Student: Which surface of the target does this nanobody cover?

Tutor: A set of helices and the adjoining loop of a pentatricopeptide repeat-containing protein from Acer. Every structure, and every verdict on whether a swap helps or hurts binding, is computed rather than measured.

Student: Here is the target: MQEKYNIAPKLQHYDDLIDLLARAGNLVDALKVIQHMPIEADVLAWKAILSASAKLGNVVIGEKAALRAIELNPNDFSSYVMLSNIYAKAGKWDDVA

And the starting nanobody, numbered sequentially along its chain: QVQLQESGGGLVQAGGSLRLSCAASGRTSRILRMGWFRQAPGKEREFVAAIFLPIGNTNYADSVKGRFTISRDNAKNTVYLQMNSLKPEDTAVYYCAAKALISDSGVPKYWGQGTQVTVSS

The two are predicted to dock like this:
């Protein structure tokens, strides 16, 4: 159960690249990887972007990433928590009127 | 699209209580946050309280902490603002607001028509 059984999934390699870019603060480049990759991004890819967005305080990208992660796994409580943290860091619903 | 309708405003003496309601209708399954803002005459609209619906966690303006409580009834798509120990400075039009995941490009906000709260000395 040789090489076929031991082949790492392509998705894991894209997840690792997206995580690397997001941790470096390159959210736009991470989104470009998702846009051009030949397979659908999974919840881990979107959560990596969401986590980095929360750290950087990027509400626009963070909301998009949370939407995608929640669509892929509505029961993933951590995505809701990270989005909640983005709103807390941005302040008290920073949109006035 | 989401529509919001406030109710429960009125005249109350200082130290009294009121409970505001905000009923949401339309595409309510995608609402992430609901909350309250207020606007006194001649002043800018200010944040009062919000609830993040998926988790239930809440945020309050410092001026209302300990006196106001936001809560929800998901079955009725309604949020409430329990206002206790009211002061004359709480006099304002209270607006319900919601953020919903309806657009691919963002999380649009929706506003109600407002309900008047008047606190007499």
């Amino acid at each position: 159960m040789q090489e076929k059984y031991n082949i790492a999934p392509k998705l894991q390699h894209y997840d690792d690249l997206i995580d690397l870019l997001a941790r470096a603060g390159n959210l736009v480049d991470a989104l470009k990887v998702i846009q051009h990759m030949p397979i659908e991004a999974d919840v881990l890819a979107w959560k990596a972007i969401l986590s980095a967005s929360a750290k950087l305080g990027n509400v626009v990208i963070g909301e998009k990433a949370a939407l995608r992660a929640i669509e892929l796994n509505p029961n993933d409580f951590s995505s809701y928590v990270m989005l909640s943290n983005i709103y807390a860091k941005a302040g008290k619903w920073d949109d006035v009127a | 699209q989401v529509q919001l309708q406030e109710s429960g405003g009125g005249l109350v003496q200082a130290g009294g209580s009121l409970r505001l309601s905000c009923a949401a209708s339309g595409r309510t399954s995608r609402i992430l946050r609901m909350g309250w803002f207020r606007q006194a005459p001649g002043k800018e609209r200010e944040f009062v309280a919000a609830i993040f619906l998926p988790i239930g966690n809440t945020n309050y303006a410092d001026s209302v902490k300990g006196r106001f409580t936001i809560s929800r009834d998901n079955a009725k798509n309604t949020v409430y603002l329990q206002m206790n120990s009211l002061k004359p400075e709480d006099t304002a039009v209270y607006y319900c607001a919601a953020k919903a995941l309806i657009s691919d490009s963002g999380v649009p906000k929706y506003w109600g028509q407002g309900t008047q709260v008047t606190v007499s000395s």

What does Leu32→Pro/Gly35→Ser/Asn57→Lys do to the binder?

Tutor: In CDR1, Leu32 grazes target Leu83 and Tyr87, and Gly35 grazes target Trp93; Asn57 in CDR2 hydrogen-bonds to target Ser84. Computed binding goes down, so the starting design stays. No reliable pose emerges, though proline might distort the loop and lysine may be too long for that bond.

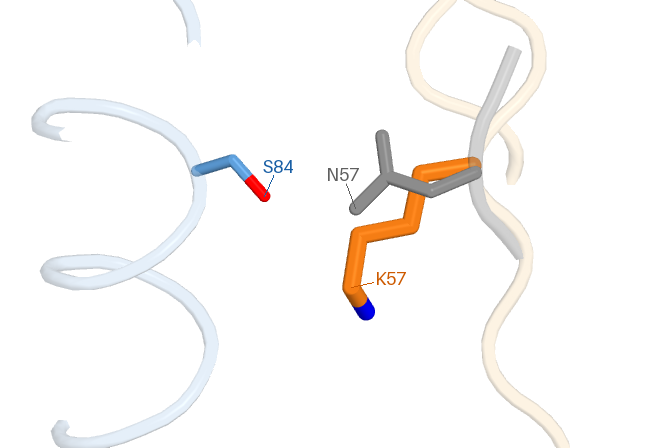
Asn57→Lys laid onto the earlier pose near target Ser84, with the old side chain gray, the new orange and target residues blue. Throughout, dashed lines are the polar contacts of just the one model drawn; the text counts only contacts that most of the models share.

Student: And Leu32→Ile/Ile55→Leu?

Tutor: Leu32 has those faint contacts, and CDR2's Ile55 rests on target Val81. Predicted affinity is higher, making this the best design so far. Ile32 meets target Tyr87, while Leu55 reaches target Phe77 as well as Val81. Both remain hydrophobic, so altered branching probably improves the fit at one or both sites.

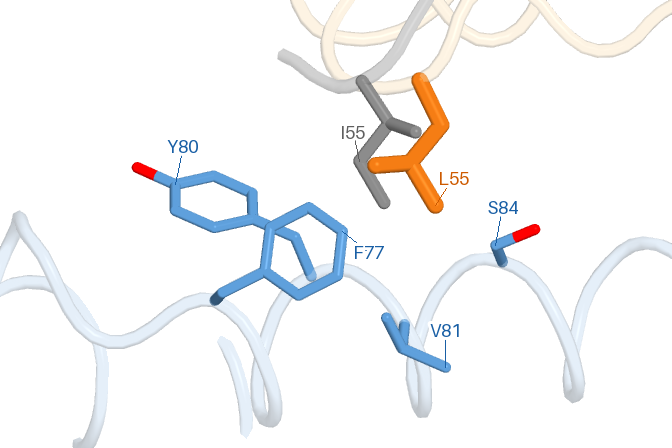
Ile55→Leu beside target Phe77, Tyr80 and Val81.

Student: Keeping those, what about Phe52→Trp/Ala97→Leu?

Tutor: Phe52 in CDR2 lies against target Leu83, Ser84 and Tyr87; the binder's Ala97, in CDR3, brushes target Trp93. The modelled interaction gets much weaker. The placement is uncertain, but either larger side chain could crowd the interface.

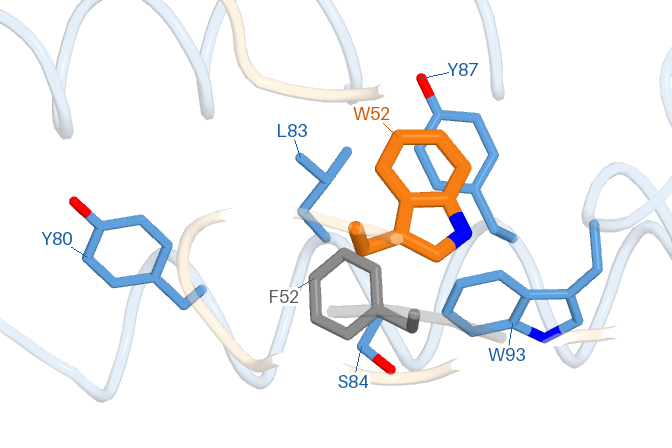
Phe52→Trp among target Tyr80, Leu83, Ser84 and Tyr87.

Student: How does Arg33→Phe/Ala98→Val fare?

Tutor: Arg33 in CDR1 leans on target Tyr87 and Trp93, and CDR3's Ala98 skims that tryptophan. This design scores below the best so far, without a dependable pose. Perhaps a rigid ring cannot replace a flexible, positive side chain against those aromatics.

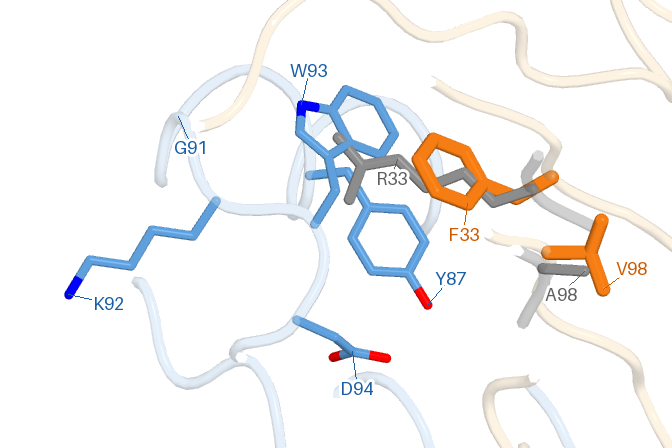
Arg33→Phe/Ala98→Val near target Tyr87 and Trp93.

Student: What about Arg33→Asn/Pro54→Ile/Asn57→His?

Tutor: Besides Arg33's aromatic contacts and Asn57's hydrogen bond, this involves CDR2's Pro54, which touches target Tyr80. Computed binding goes down sharply. The new contacts are unclear; asparagine may lack arginine's reach, and removing proline may loosen the loop.

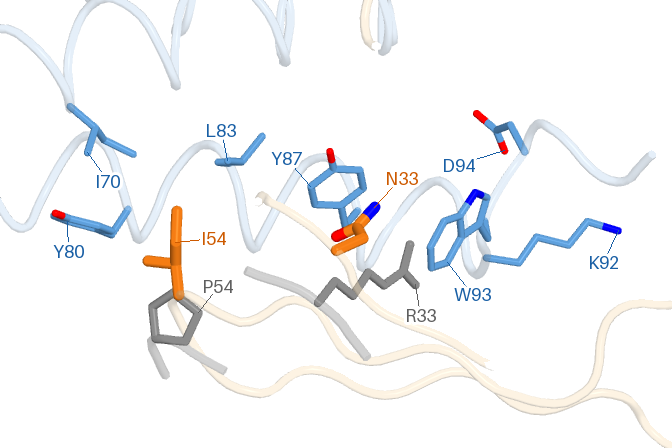
Arg33→Asn/Pro54→Ile with target Tyr80, Tyr87 and Trp93.

Student: And Asn57→Thr/Leu101→Met/Gly106→Thr?

Tutor: Asn57 bonds to target Ser84; in CDR3, Leu101 sits on target Leu67, which Gly106 only grazes. Predicted affinity is much higher, and this becomes the best design so far. Thr57 keeps the hydrogen bond, Met101 spreads across target Leu67, Ile70 and Glu71, and Thr106 has no consistent partner.

Elsewhere, Ile32 trades target Tyr87 for Leu67, Leu55 adds target Tyr80, and binder Lys99 gains packing against target Glu63 as binder Val107 loses it. Flexible methionine plausibly follows the helix surface better, but no swap can be credited alone.

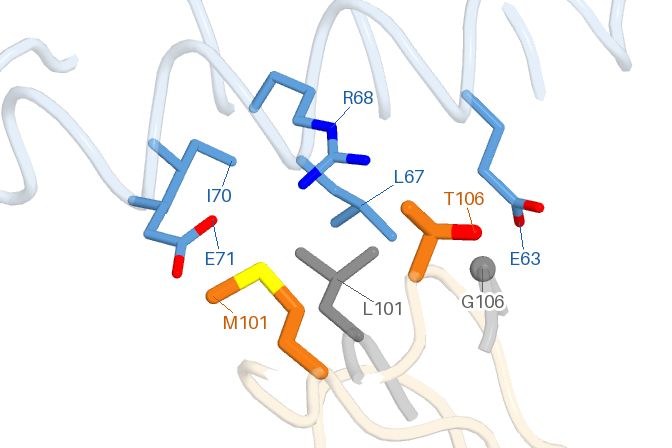
Leu101→Met/Gly106→Thr near target Leu67, Ile70 and Glu71.

Student: With all three carried forward, what does Leu55→Thr/Asn59→Asp do?

Tutor: Leu55 covers target Phe77, Tyr80 and Val81; CDR2's Asn59 lightly touches target Tyr87, Ala88 and Gly91. The design scores far below the best so far. Thr55 retains only Tyr80, and Asp59 brushes Tyr87 and Ala88. A smaller, more polar residue at 55 probably leaves the hydrophobic patch poorly covered.

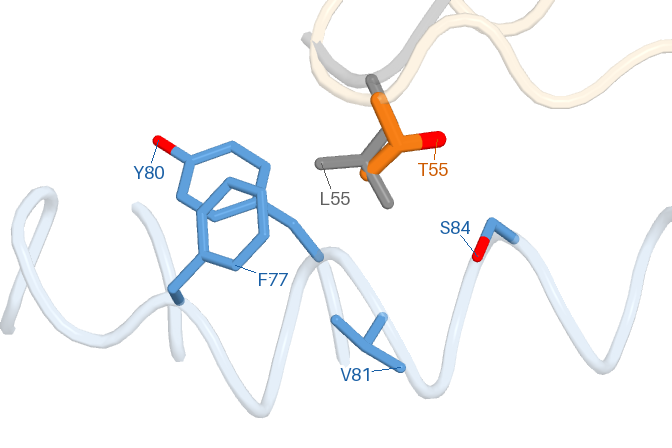
Leu55→Thr beside target Phe77, Tyr80 and Val81.

Student: What happens with Arg33→Gly/Lys99→Arg?

Tutor: Arg33 contacts target Tyr87 and Trp93. Lys99, in CDR3, lies against target Trp93 and Glu63, forming a salt bridge with the latter. The pair is expected to reduce affinity greatly, and no trustworthy pose results. Glycine removes a side chain, while arginine keeps the charge but may not fit lysine's space.

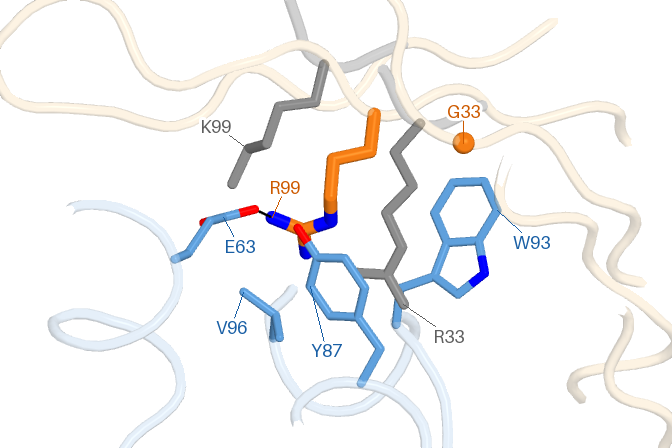
Arg33→Gly/Lys99→Arg with target Glu63, Tyr87 and Trp93.

Student: And Phe52→Glu/Leu55→Ile/Ala97→Leu?

Tutor: Phe52 and Leu55 together cover the target helix from Phe77 to Tyr87, and binder Ala97 now rests on target Trp93. Computed binding goes far down. With the pose unresolved, burying a charge in place of a ring is only a plausible cause.

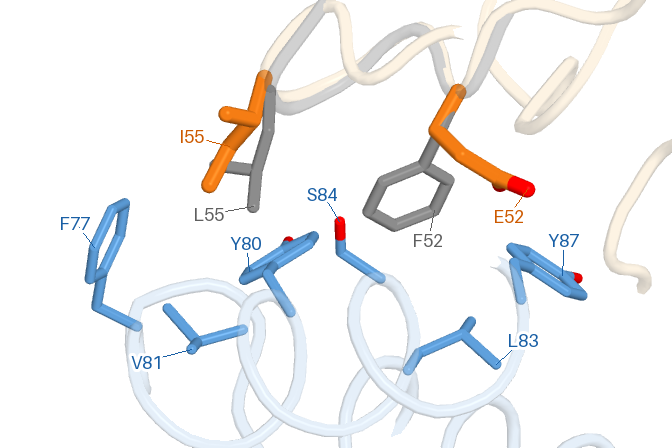
Phe52→Glu/Leu55→Ile laid onto the earlier pose near target Phe77, Tyr80, Leu83 and Tyr87.

Student: What about Asn59→Arg/Lys99→Arg?

Tutor: Asn59 has its glancing contacts, and Lys99 its bridge to target Glu63. Predicted affinity is much lower, with no clear placement. Arginine at 99 again accompanies a loss, suggesting that charge alone is insufficient, although neither design isolates it.

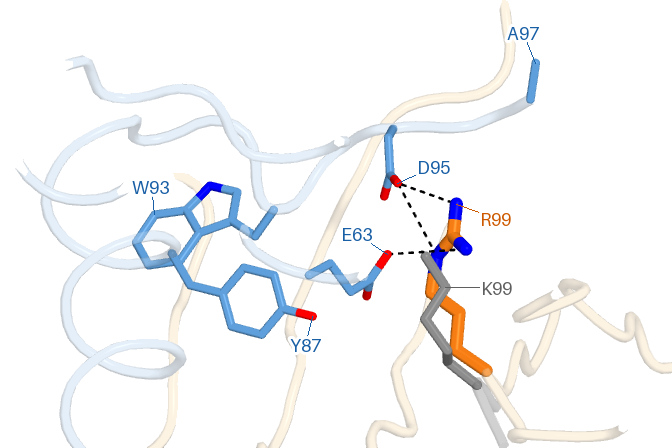
Lys99→Arg near target Glu63 and Trp93.

Student: How does Ile102→Thr/Asp104→Tyr fare?

Tutor: Neither of these CDR3 residues touches the target consistently. The modelled interaction gets stronger, so both swaps join the best design so far. Thr102 still lacks a partner, but Tyr104 lies against target Arg68. An aromatic face suits arginine's flat, positive group, which may explain the gain.

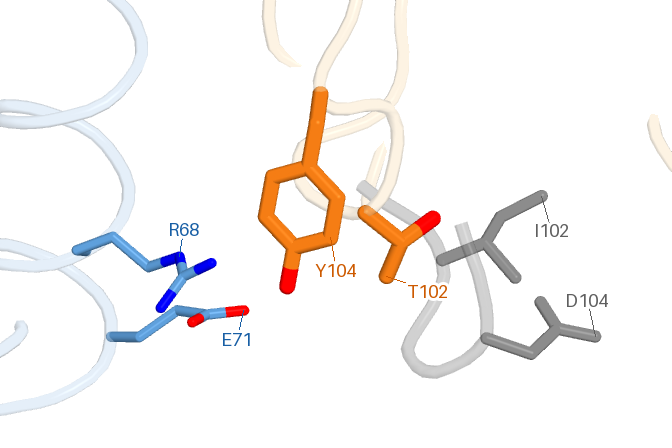
Ile102→Thr/Asp104→Tyr near target Arg68 and Glu71, with the old binder laid onto the new pose.

Student: And Ala50→Ser/Leu55→Phe/Lys99→Gln?

Tutor: CDR2's Ala50 touches target Trp93, Leu55 covers its hydrophobic patch, and Lys99 pairs with target Glu63. This scores far below the best design so far. No pose is convincing, but neutral glutamine cannot form a salt bridge, and phenylalanine may be too bulky.

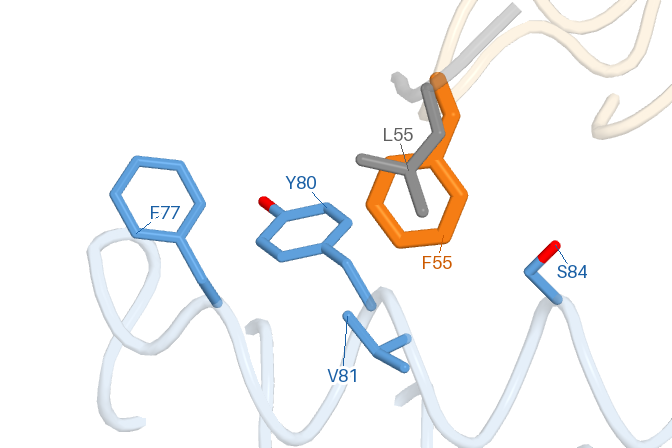
Leu55→Phe beside target Phe77, Tyr80 and Val81.

Student: What does Leu55→Ser/Ser105→Trp do?

Tutor: Leu55 occupies that same patch, while CDR3's Ser105 skims target Glu63. Computed binding goes down steeply. Ser55 hydrogen-bonds to target Ser84; Trp105 reaches target Gln35 and Trp46 and makes a backbone hydrogen bond to target Lys64. The binder shifts, and its framework Arg45 loses a salt bridge to target Asp95. The new contacts apparently cannot repay the lost bridge and hydrophobic cover.

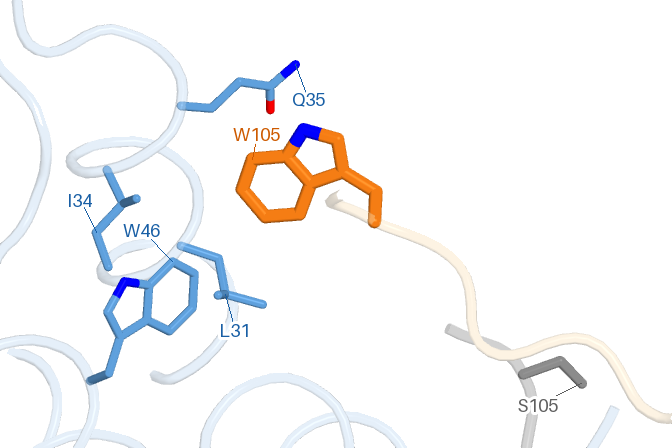
Ser105→Trp near target Gln35 and Trp46, with the old binder laid onto the new pose.

Student: What about Arg33→Glu/Tyr104→Asp?

Tutor: Arg33 rests on target Tyr87 and Trp93, and Tyr104 on target Arg68. The modelled interaction gets far weaker. Glu33 keeps both neighbours and even hydrogen-bonds to Trp93, but Asp104 has no lasting contact. The pose moves, separating framework Phe37 and Arg45 from target Asp95, and framework Phe47 from target Trp93. Those losses may matter, as may placing a negative charge against aromatic faces.

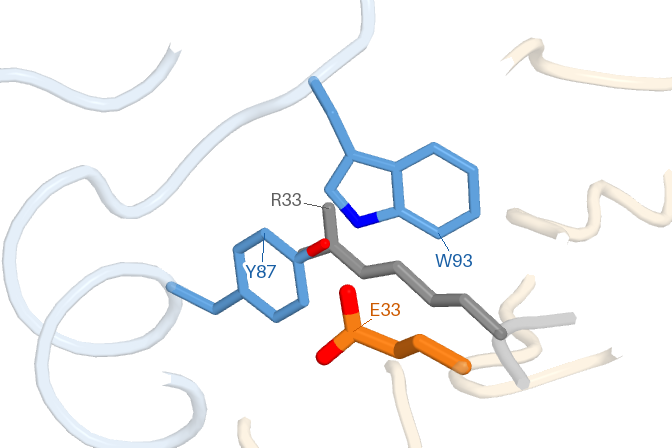
Arg33→Glu with target Tyr87 and Trp93.

Student: And Ile32→Thr/Tyr104→Phe?

Tutor: Ile32 contacts target Leu67, and Tyr104 target Arg68. Predicted affinity is far lower. Thr32 loses its hold, and Phe104 merely brushes target Lys64. Isoleucine's hydrophobic bulk, tyrosine's hydroxyl or both may help seat these loops.

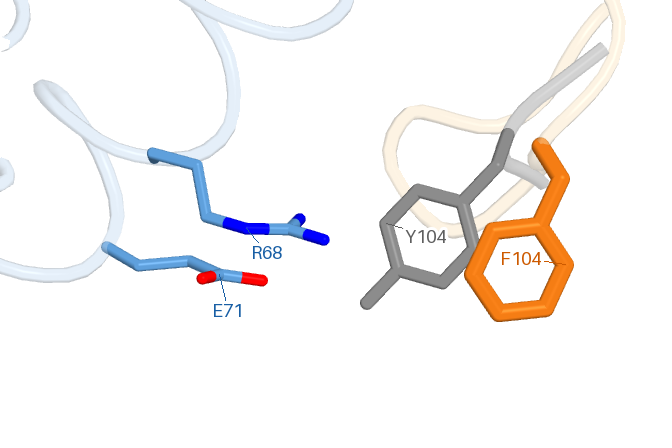
Tyr104→Phe near target Arg68 and Glu71.

Student: What happens with Arg30→Lys/Lys99→Trp?

Tutor: Both original residues form salt bridges, CDR1's Arg30 with target Glu71 and Lys99 with target Glu63. These swaps are expected to reduce affinity greatly. The new contacts cannot be assigned, but bulky, uncharged tryptophan seems a poor partner for glutamate.

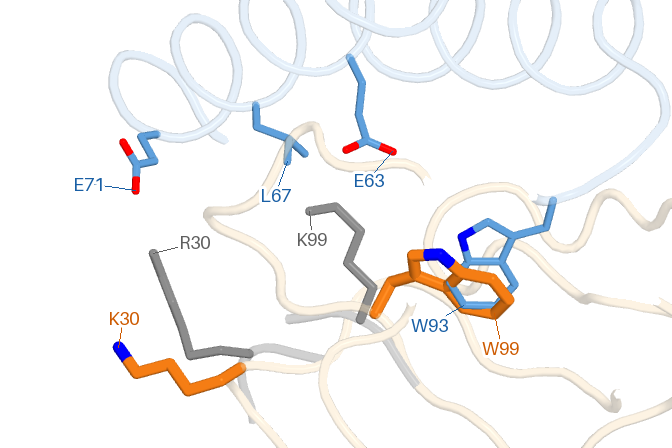
Arg30→Lys/Lys99→Trp laid onto the earlier pose near target Glu63, Glu71 and Trp93.

Student: Which design is best overall?

Tutor: The one carrying Leu32→Ile/Ile55→Leu/Asn57→Thr/Leu101→Met/Ile102→Thr/Asp104→Tyr/Gly106→Thr. Its predicted affinity is far higher than the starting design's, and its interface is modelled with confidence.

Its sequence is: QVQLQESGGGLVQAGGSLRLSCAASGRTSRIIRMGWFRQAPGKEREFVAAIFLPLGTTNYADSVKGRFTISRDNAKNTVYLQMNSLKPEDTAVYYCAAKAMTSYSTVPKYWGQGTQVTVSS

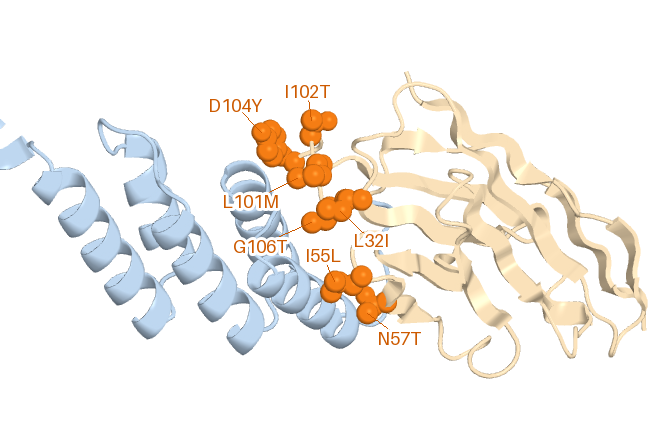
The whole final complex, with the target pale blue, the binder pale orange and side chains that differ from the start as orange spheres.

Student: So what does this target want from a binder?

Tutor: The predictions favor hydrophobic cover from target Phe77 to Tyr87, supplied by binder Phe52, Pro54 and Leu55, with small, polar Thr57 bonding to target Ser84. Target Trp93 is surrounded by binder Arg33, Phe37, Phe47, Ala50, Lys99 and Pro108, and in the final model Thr106 adds a backbone hydrogen bond to it.

They also favor positive partners for the target's acids: binder Arg30 for Glu71, Arg45 for Asp95 and Lys99 for Glu63. Nonpolar Ile32 and Met101 meet target Leu67 and Ile70, and aromatic Tyr104 meets target Arg68.

Because the swaps come in groups, single-position lessons remain inferences. Still, the predictions argue against replacing binder Arg33, Lys99 or Tyr104, enlarging or charging Phe52, or putting a small polar side chain where Leu55 covers the hydrophobic patch.